# A minibinder against an Atopobiaceae nucleoside 2-deoxyribosyltransferase

Target sequence: MSETKPEDVFRGEQCFISGPVTGVENRNKPAFDAVKKWLLYEGAEVAYNPTEDINPDISWEEAMRTCIRVLAEYPFSVLVCLPGSLESSGSTLEQSIAEALDMKIVYLDQSAVDKLKAEVGV

Starting binder, 87 residues: SPEEEEAIVKYVENEPLPELQAKREALDKKTYSEENVSKAKEAKRKVEAILEELEKLGISDYELIVDLNELRQKITFLLYRFKKEKQ

The site on the target runs from a helix bearing K36, K37, L40 and Y41, through a loop and strand spanning G43 to Y48, to a patch formed by E73, Y74 and P75. The binder lays its third helix across this surface.

All structures and effects on binding here are inferred from a model's predictions, not measured. Each design changes the running best, initially the starting binder, and is compared with it.

## The face of helix 3

The first design is T76I/F77H. Binder T76 hydrogen-bonds to and rests against target E45, while F77 packs against target V46 and Y74. The pair reduces predicted affinity, and the model cannot place the binder reliably. Losing a hydroxyl or making a hydrophobic contact more polar could each be responsible.

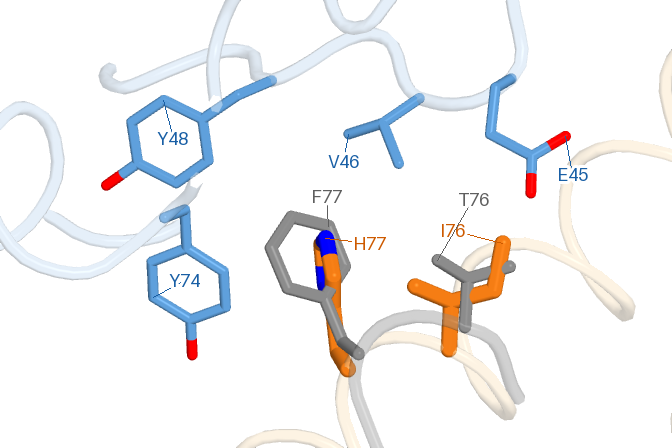
T76I/F77H near target E45, V46 and Y74, with old side chains in gray, new ones in orange and target residues in blue. Throughout, dashed lines are the polar contacts of just the one model drawn; the text counts only contacts that most of the models share.

I65M replaces an isoleucine lying against target Y41. Predicted affinity goes down, and the pose becomes uncertain. Flexible methionine may support the tyrosine ring less well than a compact, branched side chain.

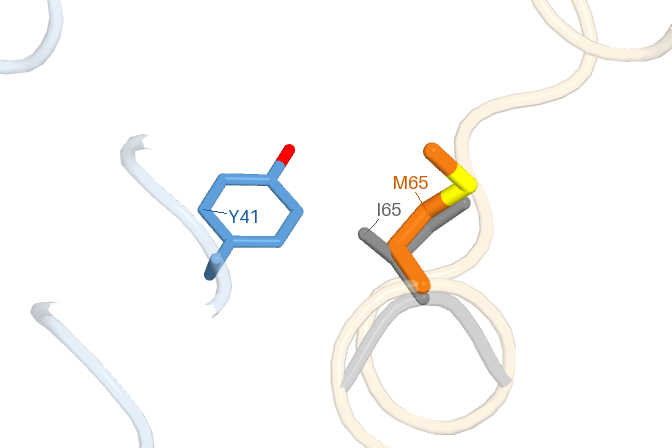
I65M beside target Y41.

Y62D/Y80L changes two binder tyrosines. Y62 packs against target K37 and Y41 and hydrogen-bonds to the W38 backbone; Y80 hydrogen-bonds to target Q14 and lies against Q14, Y74 and P75. Carrying both changes, the modelled complex appears far less stable than the running best. No dependable pose emerges, and either lost ring could be the cause.

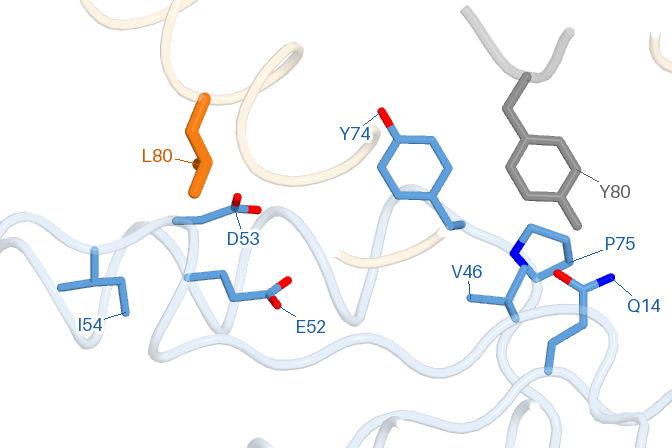
Y80L, laid onto the earlier design's pose, near target Q14, Y74 and P75.

Y62L/F77L puts leucines in place of the rings that meet target K37 and Y41, and V46 and Y74, respectively. The substitutions sharply reduce predicted affinity and leave the binder's placement unresolved. Hydrophobicity alone seems insufficient at one or both positions.

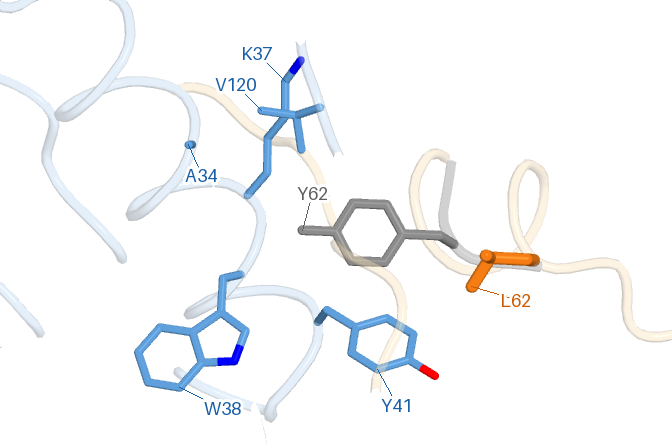
Y62L near target K37, W38, Y41 and V120.

Y62S changes only the tyrosine beside target K37, W38 and Y41. Predicted affinity falls steeply, again without a trustworthy pose. Serine keeps a hydroxyl but offers little packing surface, which suggests that the ring is what matters.

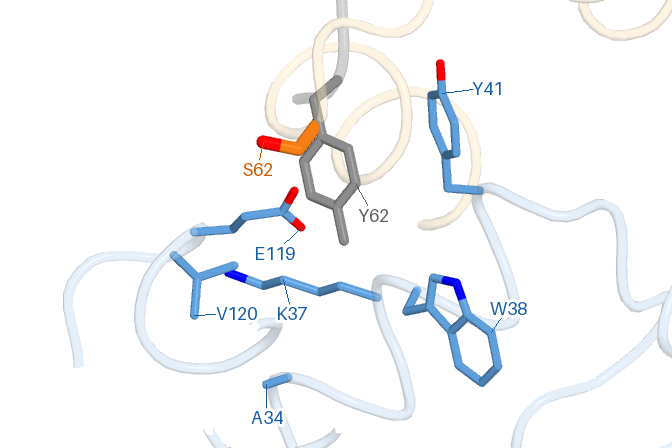
Y62S, laid onto the earlier design's pose, near target K37, W38 and Y41.

## The polar contacts and the surrounding scaffold

E42A changes a glutamate in binder helix 2 that has no steady contact with the target. With it, the modelled complex appears more stable, and E42A becomes the running best. Alanine makes no contact either, and binder R72 loses its hydrogen bond to the target E45 backbone. The contacts do not explain the gain, though alanine may favor the helix.

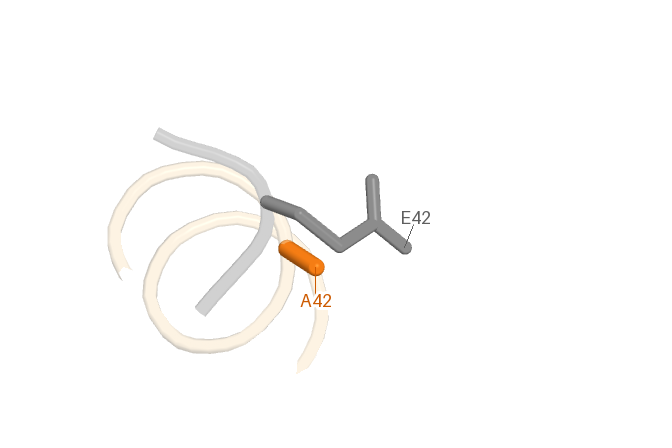
E42A, with no target residue close enough to draw.

R72L removes an arginine that hydrogen-bonds to the backbone of target A44. The substitution greatly reduces predicted affinity. Leucine finds no lasting partner, and binder Y62 loses a contact with target V120. This stretch of target backbone probably needs a hydrogen-bond donor, which leucine's side chain lacks.

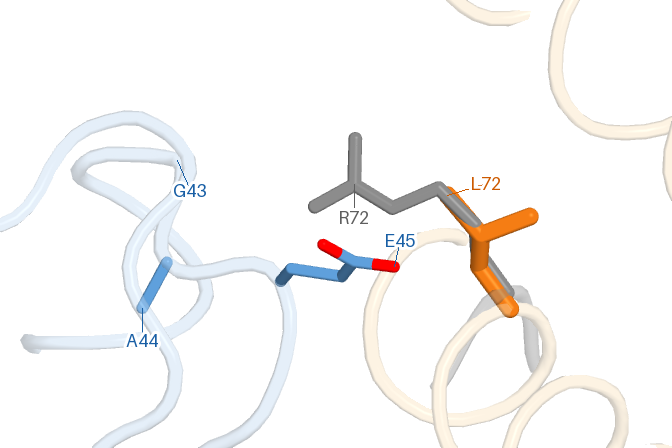
R72L near target G43, A44 and E45.

D28N changes a helix 1 aspartate with no regular target partner. Predicted affinity drops. Asparagine has no such partner either, so the contacts offer no explanation.

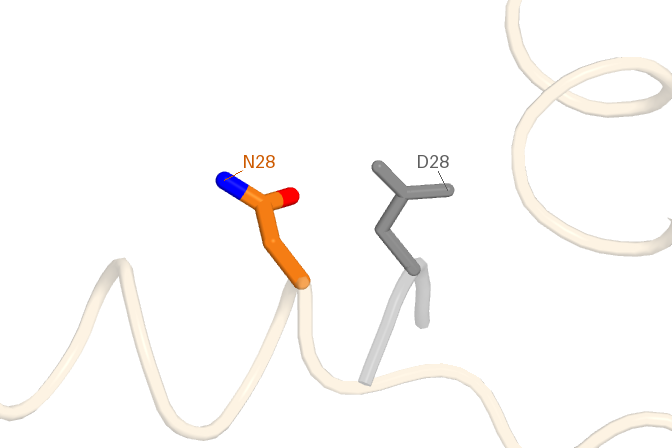
D28N, with the old binder laid onto the new pose and no target residue close enough to draw.

Y62K/K84E alters Y62, now bonded to the target W38 backbone and packed against Y41 and V120, and K84, which forms a salt bridge with target E73. The modelled complex appears much less stable than the running best and has no reliable pose. Losing the ring fits the Y62S result, but repulsion between the new glutamate and target E73 could also contribute.

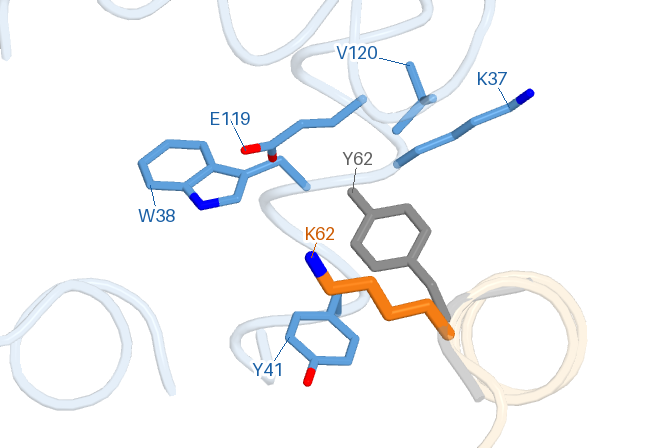
Y62K near target K37, W38, Y41 and V120.

P2E replaces a proline at the start of binder helix 1, out of contact with the target. The substitution enhances predicted affinity and is carried forward. The glutamate also stays clear of the target, while binder Y80 gains packing against target E73 and binder K84 loses its bridge to it. Glutamate suits a helix's amino end, so the benefit may be indirect.

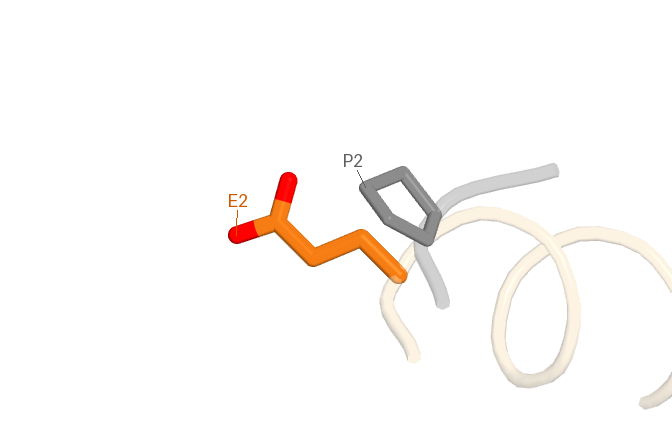
P2E, with no target residue close enough to draw.

K30L changes a binder loop lysine that makes no steady target contact. Predicted affinity is down by a wide margin. Leucine adds no contact, although binder Y62 regains its bond to the target W38 backbone and K84 its bridge to target E73. These gains cannot explain the loss; a hydrophobic residue may unsettle the loop.

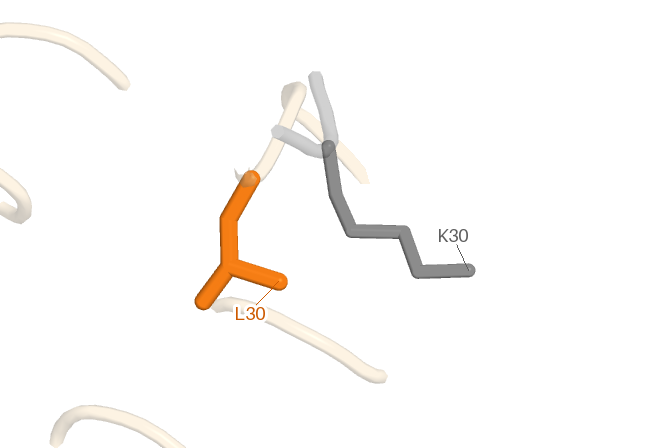
K30L, with no target residue close enough to draw.

## The patches around target Y41 and Y74

In S60K/Y80F, the outgoing loop serine bonds through its backbone to target Y41, and the tyrosine packs against target E73, Y74 and P75 while hydrogen-bonding to the E73 backbone. Carrying the pair, the modelled complex appears more stable, making this the running best. K60 keeps the backbone bond, F80 keeps the packing without the hydrogen bond, and binder K84 again pairs with target E73. The hydroxyl at 80 looks dispensable, but neither change can be credited alone.

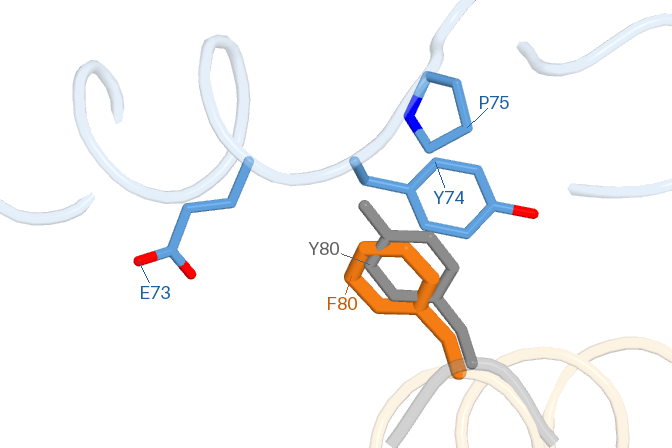
Y80F against target E73, Y74 and P75.

K60M replaces the new lysine, whose backbone bonds to target Y41. The substitution reduces predicted affinity. That bond survives, so the contacts leave the drop unexplained; this loop position may prefer a polar side chain.

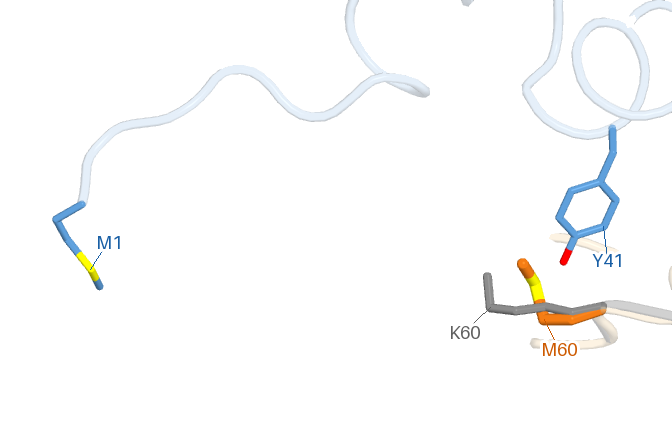
K60M near target M1 and Y41.

V66A shortens a valine packed against target K37 and Y41. Predicted affinity falls sharply. Alanine still touches K37 but no longer reaches Y41. Binder Y62 gains a bond to the target W38 backbone and binder E63 a salt bridge with target K37, yet these apparently cannot replace the lost packing.

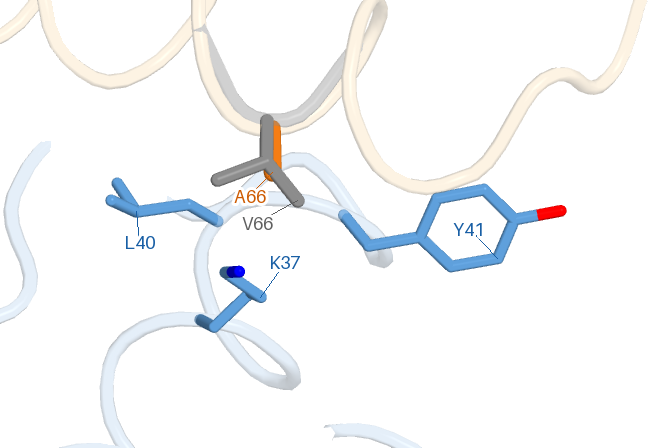
V66A near target K37, L40 and Y41.

Y62F removes the hydroxyl from a ring now resting against target K37, Y41 and V120. The modelled complex appears more stable, and the change joins the running best. Phenylalanine keeps the same partners, while the bridge from binder K84 to target E73 disappears. The ring probably provides the useful contact, and dropping the hydroxyl may spare the cost of partly burying a polar group.

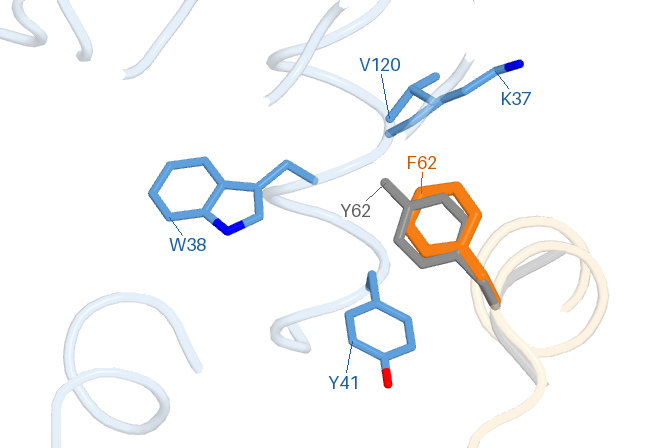
Y62F near target K37, W38, Y41 and V120.

F80H replaces the ring covering target E73, Y74 and P75. The substitution reduces predicted affinity. Histidine touches only Y74, suggesting that a smaller, more polar ring covers this patch poorly.

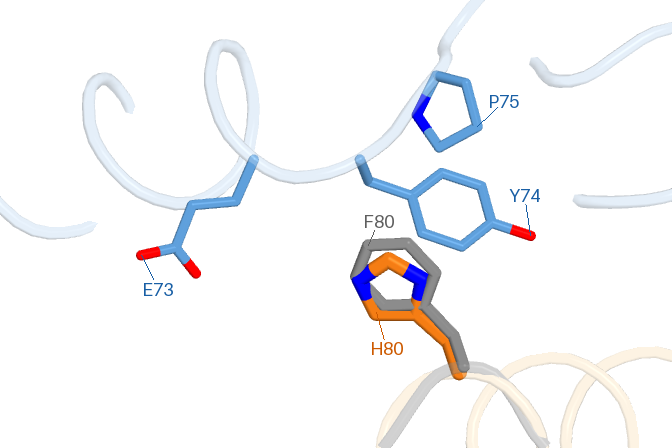
F80H near target E73, Y74 and P75.

## The charged middle of helix 3

R72Q changes the arginine, which now hydrogen-bonds to the backbone of target G43 and A44 and forms a salt bridge with E45. Predicted affinity goes down steeply. Glutamine only grazes E45. Elsewhere, binder E55 loses its bridge to target R11, binder E48 no longer sits near the like charge of target E45, and binder K84 regains target E73. Together with R72L, this suggests that polarity is not enough without arginine's reach and charge.

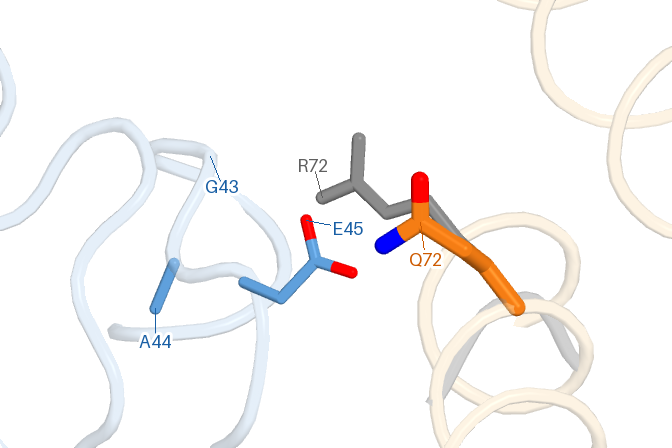
R72Q near target G43, A44 and E45.

E70S replaces a glutamate that forms a salt bridge with target K36 and packs against L40, while lying near the like-charged target E52. Carrying it, the modelled complex appears less stable than the running best. Serine only brushes L40, though binder K84 recovers its bridge to target E73. The lost K36 bridge and packing probably outweigh any relief from repulsion.

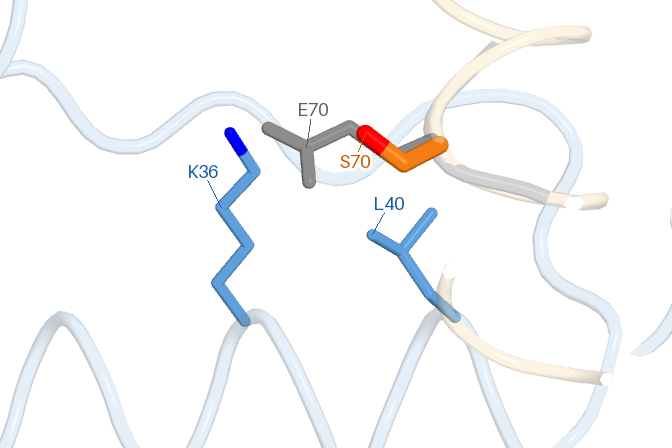
E70S near target K36 and L40.

## The complex as a whole

The best design carries P2E/E42A/S60K/Y62F/Y80F. Its modelled interface is confident, and it is predicted to bind far better than the starting binder.

Best design: SEEEEEAIVKYVENEPLPELQAKREALDKKTYSEENVSKAKAAKRKVEAILEELEKLGIKDFELIVDLNELRQKITFLLFRFKKEKQ

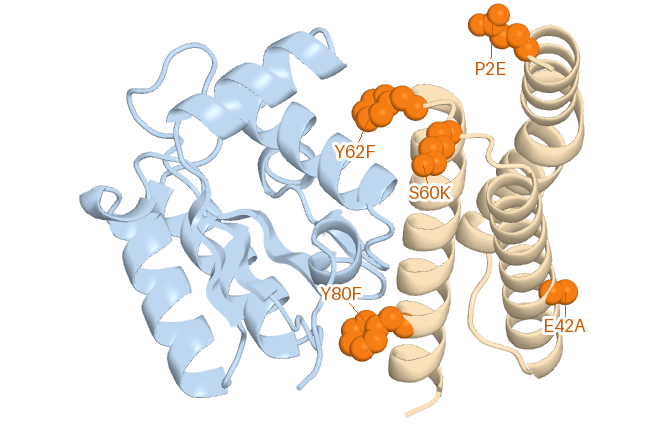
The whole final complex, with the target in pale blue, the binder in pale orange and side chains that differ from the start as orange spheres.

The predictions favor a helix with hydrophobic packing at both ends and polar contacts between. Around target Y41, they favor phenylalanine at binder position 62, isoleucine at 65 and valine at 66. Around target V46, Y74 and P75, the best design uses phenylalanines at 77 and 80, although 77, like its neighbor T76, is changed only in combination.

In the middle, they favor arginine at 72 for the target's G43 to E45 loop and glutamate at 70 for target K36. Binder N69 and Q73 bond to the backbone of target L40 and A47, but remain untested. Lysine is preferred to methionine at 60.

The predictions argue against losing the ring at 62, shrinking 66 or 70, placing histidine at 80, or replacing R72 with a shorter, neutral residue. The bridge from binder K84 to target E73 appears in both better and worse designs, so it is a poor guide. Positions off the interface also need care: the model favors E2 and A42 in the binder, but disfavors N28 and, strongly, L30.